Interviewer: The target is a bacterial protein of the bifunctional nuclease family, and the binder is a 63-residue minibinder.

Target sequence: MSNEAAIEMFVAGLVLDPNTQAPVVVLKDEGGTVHIPIWIGIAEATSIASAIKQLPMARPLTHDLMYDIFQQMSVKVERVVVTELKDSTYYAELILSIGDRAVILDSRPSDAIAVALRASAPIFVAEKVIEQAKASFSVVPQEGAASSSQGQSGAASDASDTQDEQQDFKQIDKDKWREILDKLDPDDFKFKM

Starting binder sequence: QSLEELMRRMMEISQRIFDKLMEAMKNGMDEETAKEIDRMFEELEDLEEEFYEKFYEYAKENQ

Predicted structure:
Amino acid sequence: MSNEAAIEMFVAGLVLDPNTQAPVVVLKDEGGTVHIPIWIGIAEATSIASAIKQLPMARPLTHDLMYDIFQQMSVKVERVVVTELKDSTYYAELILSIGDRAVILDSRPSDAIAVALRASAPIFVAEKVIEQAKASFSVVPQEGAASSSQGQSGAASDASDTQDEQQDFKQIDKDKWREILDKLDPDDFKFKM
Amino acid sequence: QSLEELMRRMMEISQRIFDKLMEAMKNGMDEETAKEIDRMFEELEDLEEEFYEKFYEYAKENQ
Repeated sequence: MSNEAAIEMFVAGLVLDPNTQAPVVVLKDEGGTVHIPIWIGIAEATSIASAIKQLPMARPLTHDLMYDIFQQMSVKVERVVVTELKDSTYYAELILSIGDRAVILDSRPSDAIAVALRASAPIFVAEKVIEQAKASFSVVPQEGAASSSQGQSGAASDASDTQDEQQDFKQIDKDKWREILDKLDPDDFKFKM
Repeated sequence: QSLEELMRRMMEISQRIFDKLMEAMKNGMDEETAKEIDRMFEELEDLEEEFYEKFYEYAKENQ
């Protein structure tokens, strides 16, 4: 198959998984019809958001330092490739060049994406990963699937209300609000004088 | 006040995007759904921009 290659994808944005409050970076293809959600950590989400929104930070984040090191050592960030999906975990490669040599680093997708955004390097997802991701979400629930499937509320059809999207949001626990605000440390942000 | 309301609205639209995306991952993404997700991401981005501007003002005033 000549198309065992990867598809270039772009960061559509960041959202929160409402069940776990975990950040999710969403990649989309150029046409916008393929989407890949990747669950990531808070620190990595902050780094990706910082790059996308060009947030002024009082101190460089780890990925800022990594990119600064690459630039000072004349290392070019060529591309990122998300290469595998195993056991609900995505794996990525950060492809660098030093002169005429290629260097391939194993990386978490979140770290690779954070660096790629700073370097303006393209992000690719292997076609096999896209198909694996689609398959993992294409569960047939009426054929014996347990109500405890991941990312799915086991009682969703039991709740059987019309969606009250506004009402669901209002039920968020105050403790969750406090936790989110505590993650936003104003000392991490740089201010122009 | 305004920061809390912006956060609430950001979380609300974030949840809508997530739910819509999970549904599309299960049932297949069509063009209308993809456009709706894009529109919701644009709305979320506008809210986030407003939130960060007010957050910077708040942090600056409390130095």

What is the site like?

Designer: The binder's two helices lie across target strands bearing V15, V26, H35 and W39, and reach helices and loops around target K53, F137 and W177 to F189. All structures and binding changes here are computed, with no measurement to confirm them.

Interviewer: The first round is F51->Y, in the binder's second helix. What happens?

Designer: F51 starts against target L184. The mutant is expected to be a stronger binder and becomes the best design so far. Y51 meets target L181 instead, and the pose shifts, bringing binder M11 against target K174. The benefit may come from that resettling as much as from the added hydroxyl.

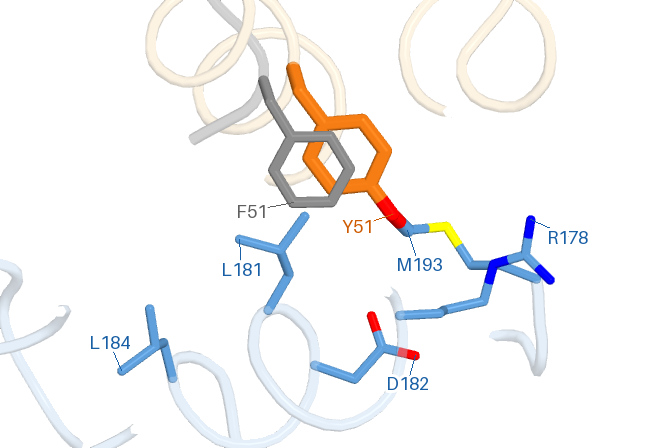
F51->Y near target L181 and L184, with the old side chain gray, the new one orange and target residues blue. Here and below, any dashes link polar atoms that lie close in one sampled model; a bond that most other predictions lack is treated as absent in the text.

Interviewer: What about I17->V + F41->Y?

Designer: Both original residues touch target V15, and F41 also covers A12, G13 and V26. By the model, this version is far less likely to bind, so it is dropped. V17 keeps its contact, but Y41 loses G13 and V15. A hydroxyl may fit poorly on that nonpolar patch, though neither mutation is tested alone.

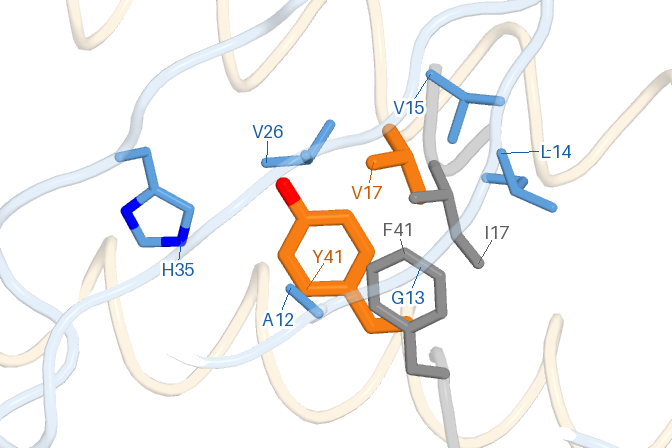
I17->V + F41->Y beside target A12, G13, V15 and V26.

Interviewer: And L3->Y + M25->F, in the first helix?

Designer: L3 has no lasting target contact, while M25 lies against target H35, P37 and F137. A much weaker binder is expected, and neither mutation stays. F25 has the same partners and Y3 still has none, so the contacts don't explain the drop.

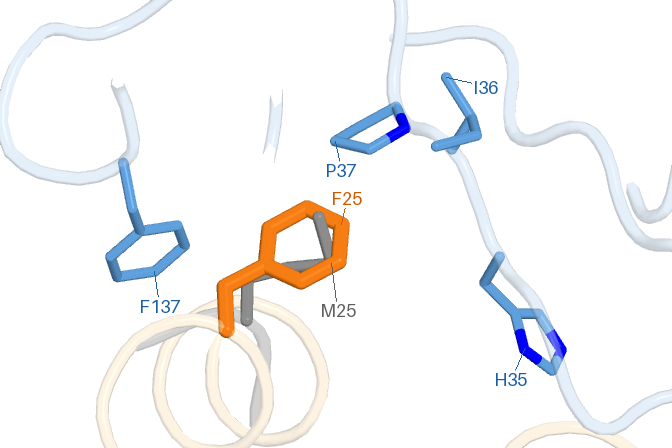
M25->F among target H35, P37 and F137.

Interviewer: How does S14->M + M25->L fare?

Designer: S14 touches target V15 and hydrogen-bonds to the backbone of L16, and M25 sits as before. The pair is discarded as far less likely to bind, by the model. M14 reaches target W177 but cannot replace the hydroxyl's bond, and binder F18 loses V15. L25 gives up target H35, while its backbone bonds to S138. Crowding at position 14 is a plausible cause, but either mutation could contribute.

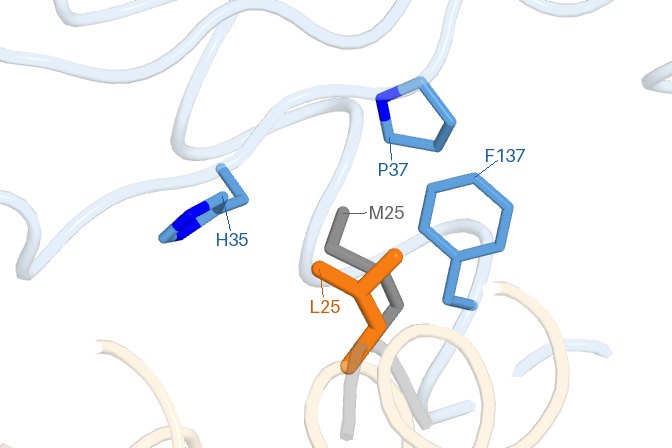
M25->L with target H35, P37 and F137.

Interviewer: What does A59->Y do, near the binder's end?

Designer: A59 has no regular partner in the best design so far. Predicted binding is about the same, so alanine stays. The tyrosine reaches target P186, a contact that apparently adds little.

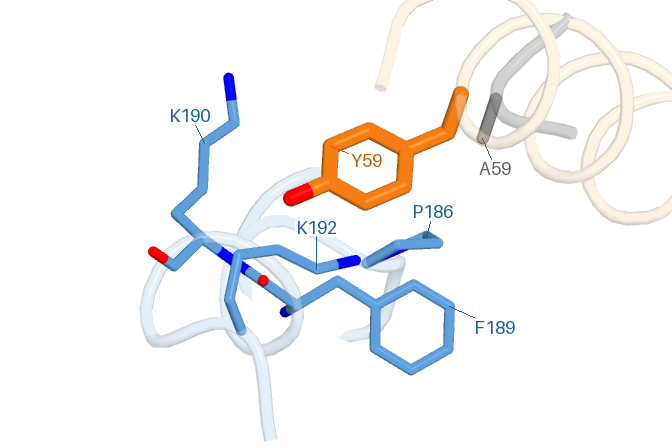
A59->Y near target P186 and F189.

Interviewer: How about F18->I + F41->L, one in each helix?

Designer: F18 rests on target V15, D17, P18 and W39, and F41 on the patch around A12. The result is expected to be a much weaker binder and is set aside. I18 picks up target V24 but loses P18 and W39, L41 retains only A12, and binder S14 loses its hydrogen bond. The smaller, branched side chains probably cannot cover the strands as the flat rings do.

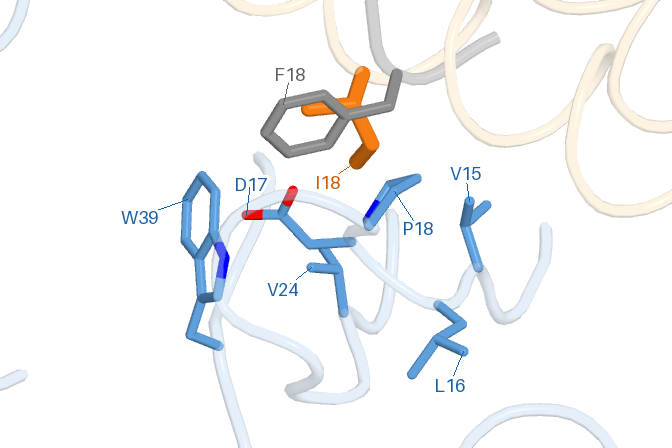
F18->I amid target V15, D17, P18, V24 and W39.

Interviewer: What comes of K26->R + F55->Y?

Designer: K26, in the first helix, only grazes target F137 and S138, while F55, in the second, touches D185 and F191. The model makes this design more likely to bind, and both mutations are carried forward. R26 settles against F137, Y55 keeps D185, and binder Y56 gains target F189. Arginine's flat guanidinium group may suit the aromatic ring, although the credit cannot be divided.

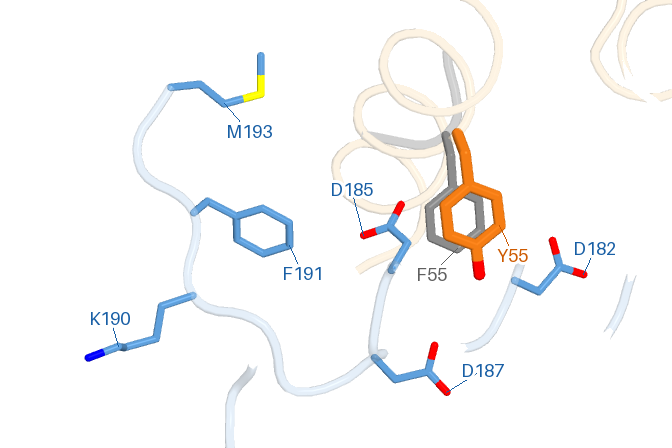
F55->Y beside target D185 and F191.

Interviewer: And D19->K + F41->L?

Designer: D19 just brushes target P18, and F41 covers A12, G13, V15 and V26. This is expected to be a weaker binder, so it is not kept. The pose is different, with L41 against target A43 and K19 lacking a stable partner. That again suggests F41 helps seat the binder, though the charge reversal may matter too.

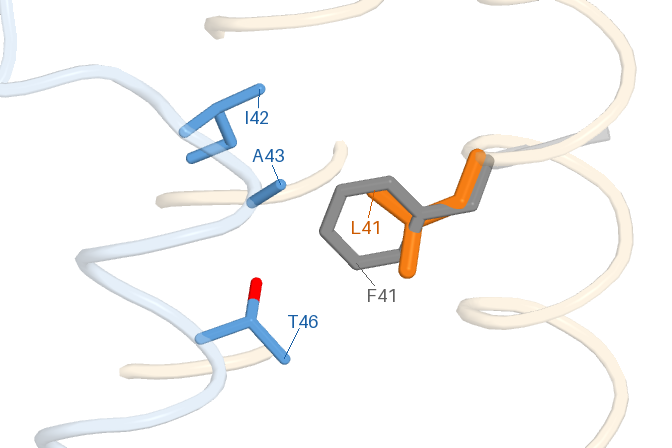
F41->L near target I42, A43 and T46, with the old binder laid onto the new pose.

Interviewer: What about E45->S + Y52->L, in the second helix?

Designer: E45 hardly reaches target A12, while Y52 lies against K53, L55 and L184. A stronger binder is expected, and this becomes the best design so far. S45 hydrogen-bonds to target K53 through both backbone and side chain, while L52 only skims L55 and L181. Binder Y56 now touches target D185 and bonds to the backbone of L184. The smaller residues may let the helix sit more comfortably, but their effects aren't separated.

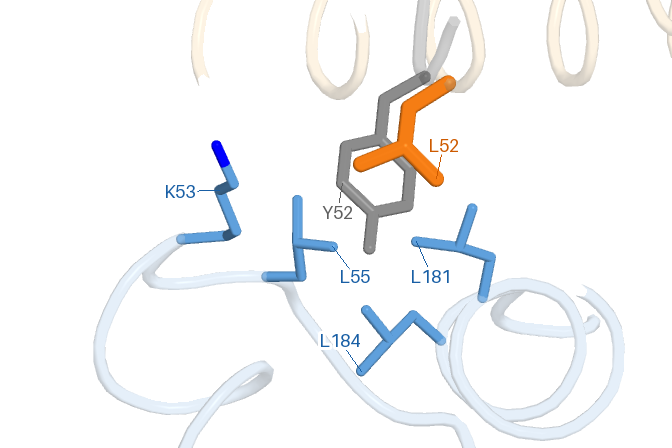
Y52->L among target K53, L55, L181 and L184.

Interviewer: How do the charge-preserving mutations E49->D + K60->R turn out?

Designer: E49 has only a glancing contact with target K53, and K60 has no steady one. The design is about as likely to bind, by the model, and isn't adopted. D49 forms a salt bridge with K53, R60 stays free, and binder R26 loses target F137. Gain and loss may cancel, or the bridge may be worth little in competition with water.

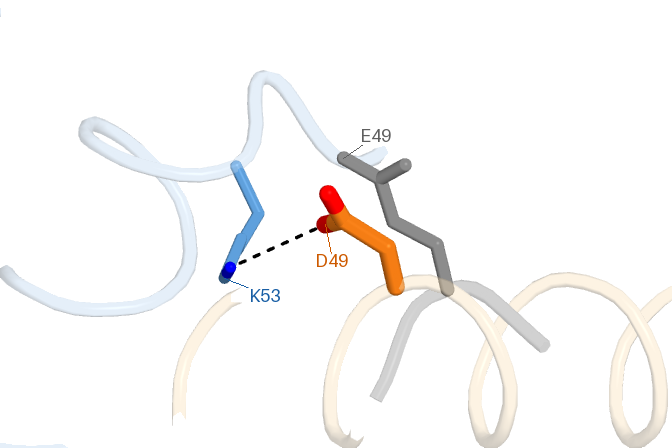
E49->D next to target K53.

Interviewer: And L21->V + M25->I?

Designer: L21 touches target V26 and H35, and M25 touches H35, P37 and F137. Expected binding is essentially unchanged, so the best design so far stands. V21 loses V26 and I25 loses H35. Some other contacts fade, while binder L52 gains target L181. Methionine therefore seems dispensable at 25, at least in this pairing, which cautions against blaming that position alone for the earlier drops.

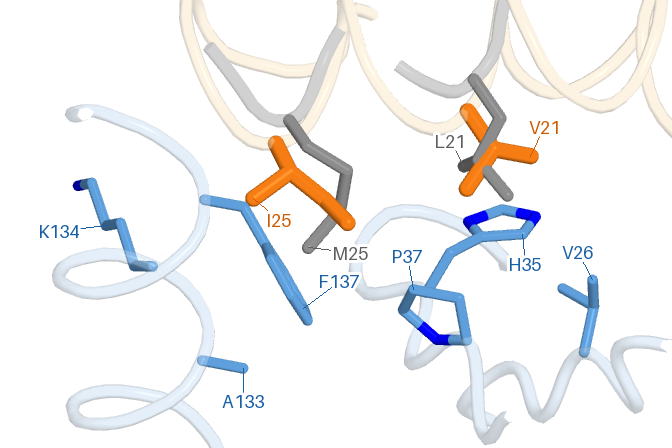
L21->V + M25->I with target V26, H35, P37 and F137.

Interviewer: What happens with Y56->A + K60->R?

Designer: Y56 bonds to the target's L184 backbone and lies against D185 and P186, while K60 is unengaged. Neither a stronger nor a weaker binder is expected, and the pair is left out. Neither new residue holds a target contact, so the tyrosine's interactions probably contribute less than their appearance suggests.

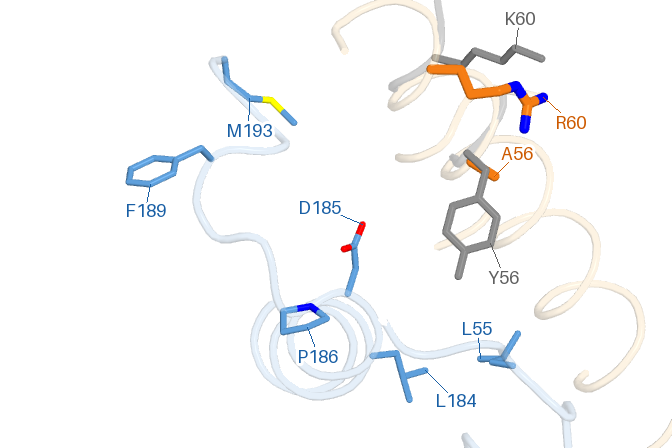
Y56->A + K60->R near target L184, D185 and P186.

Interviewer: What does L21->V do alone?

Designer: L21 again starts on target V26 and H35. The model finds binding about equally likely, and leucine remains. V21 touches H35 and P37, while binder M25 trades target H35 for A133 and K134. The neighborhood seems able to rearrange around a smaller nonpolar residue.

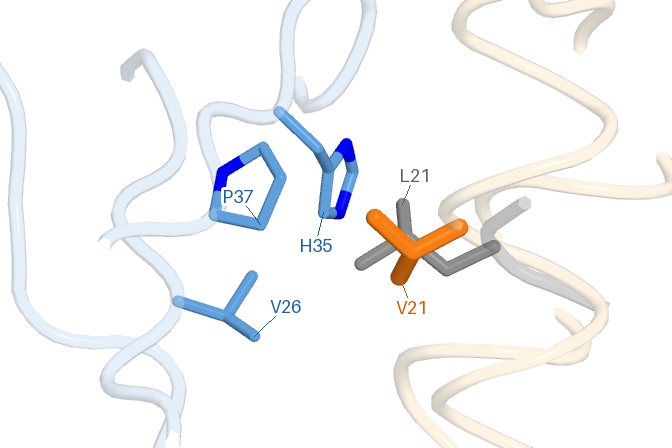
L21->V beside target V26, H35 and P37.

Interviewer: How about A59->K + K60->R?

Designer: Neither original residue consistently touches the target. Predicted binding holds level, so neither mutation is retained. K59 makes salt bridges with target D185 and D188, and R60 just reaches D188. Charge pairs at this end of the helix may only repay the cost of shedding water.

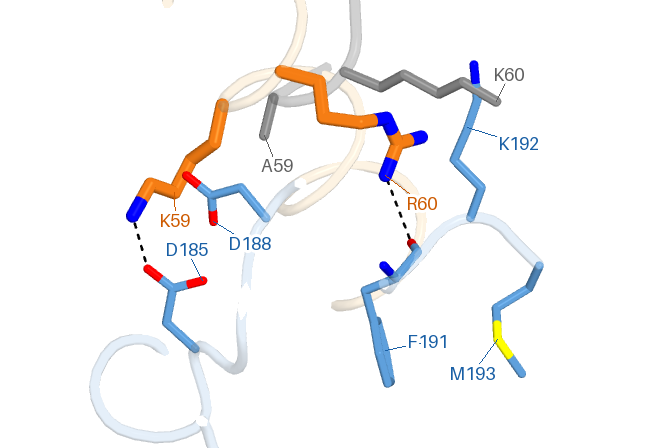
A59->K + K60->R near target D185 and D188.

Interviewer: And M11->S, in the first helix?

Designer: M11 lies against target D173, K174 and W177. The mutant is roughly as likely to bind, by the model, and methionine stays. S11 makes only faint contact with D173 and W177. Binder S45 also loses its backbone bond to target K53, and binder Y55 leaves D185. A large side chain appears unnecessary here.

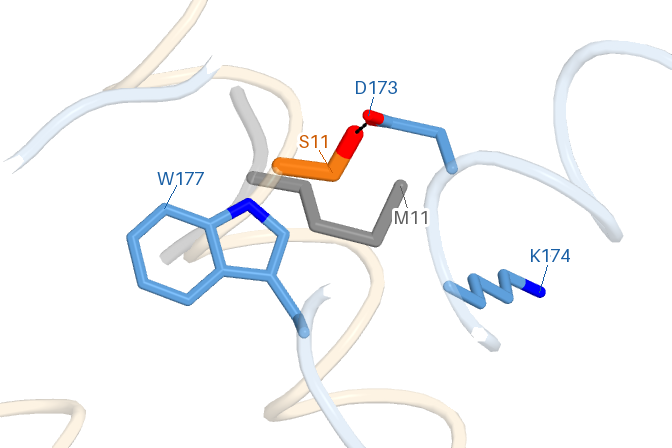
M11->S with target D173, K174 and W177.

Interviewer: What about I37->L + A59->K, in the second helix?

Designer: I37 lightly brushes target H35, and A59 has no partner. No real change in binding is expected, so the pair isn't taken up. L37 rests on H35, while K59 touches target F191 and forms a salt bridge with D185. Binder M11 and Q15 also reach target I172. Once more, extra contacts bring no predicted gain.

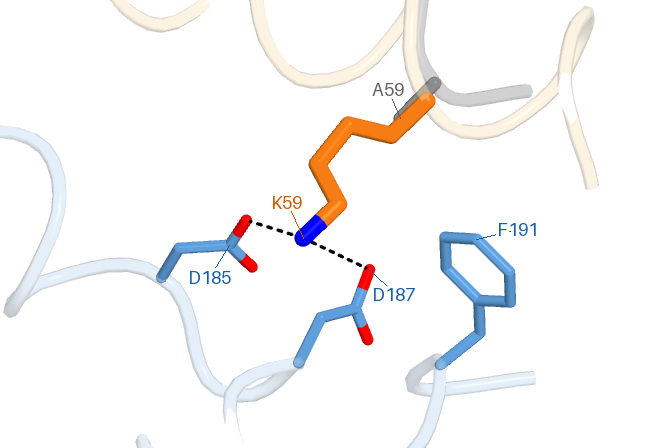
A59->K beside target D185, D187 and F191.

Interviewer: How does F18->L + E48->L fare?

Designer: F18 spans target V15, D17, P18 and W39, and E48 forms a salt bridge with K53. By the model, binding becomes far less likely, and both mutations are dropped. L18 loses P18 and W39, binder S14 loses its bond to target L16, and L48 exchanges K53 for L181. The losses around position 18 echo those with isoleucine, which points to the missing ring, although the broken salt bridge may share the blame.

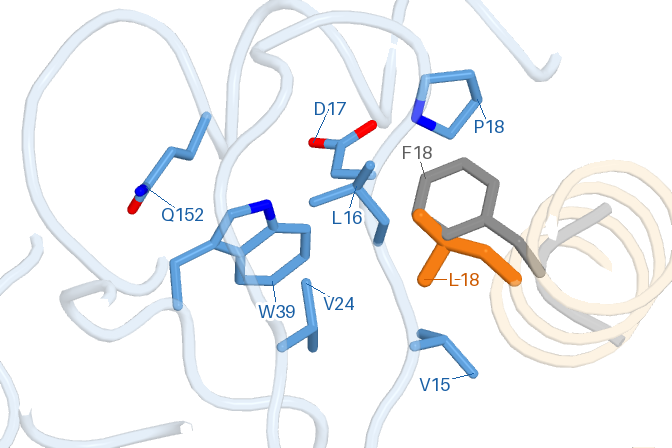
F18->L amid target V15, D17, P18 and W39.

Interviewer: And R26->L?

Designer: R26 lies against target F137. The mutant is expected to be a much weaker binder, so arginine stays. L26 still touches F137, but binder M25 loses target H35. Since this mutation comes alone, nonpolar contact with F137 seems insufficient. Arginine's length or positive charge, which lysine largely shares, may be what matters.

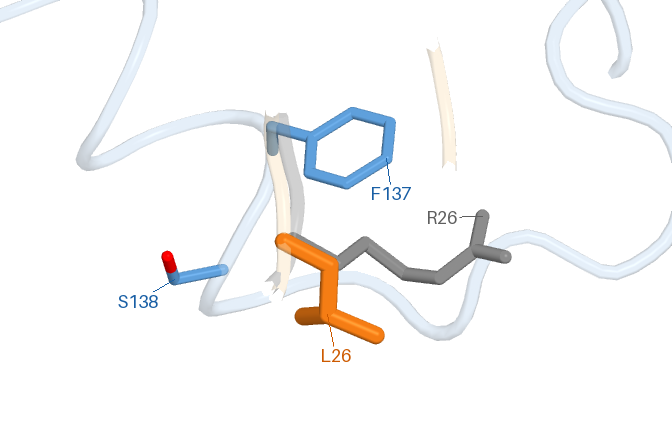
R26->L next to target F137 and S138.

Interviewer: Which design is best overall?

Designer: The one carrying K26->R + E45->S + F51->Y + Y52->L + F55->Y. It is expected to be a much stronger binder than the start, and its interface is predicted with confidence.

Final sequence: QSLEELMRRMMEISQRIFDKLMEAMRNGMDEETAKEIDRMFEELSDLEEEYLEKYYEYAKENQ

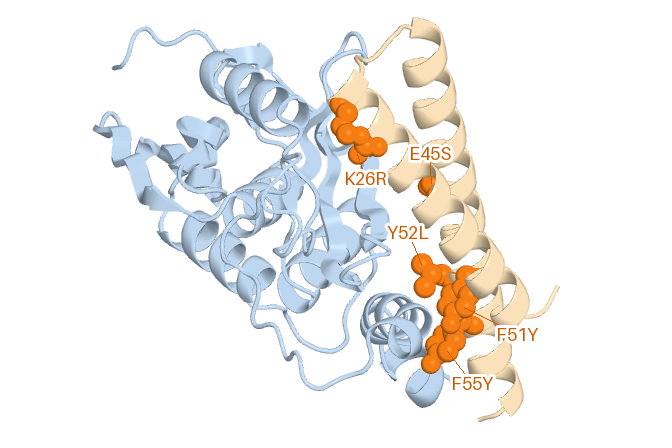
The whole final complex, with the target pale blue, the binder pale orange and side chains that differ from the start as orange spheres.

Interviewer: So what does this target want from a binder?

Designer: The predictions favor phenylalanines at binder positions 18 and 41, covering the strands around target V15, and a small hydrogen-bonding residue at 14 facing the target's L16 backbone. Those preferences are inferred from paired mutations. Single mutations support arginine at 26, against target F137, and tyrosine at 51, against target L181. Serine at 45, bonding to target K53, is favored together with leucine at 52, as is tyrosine at 55 together with R26.

They argue against shrinking either central ring or putting leucine at 26. They also suggest caution with a hydroxyl at 41, bulk at 14, phenylalanine or leucine at 25, and loss of the acid at 48. Binder positions 11, 21, 56, 59 and 60 tolerate the substitutions tried, and added salt bridges near the binder's end offer no predicted advantage.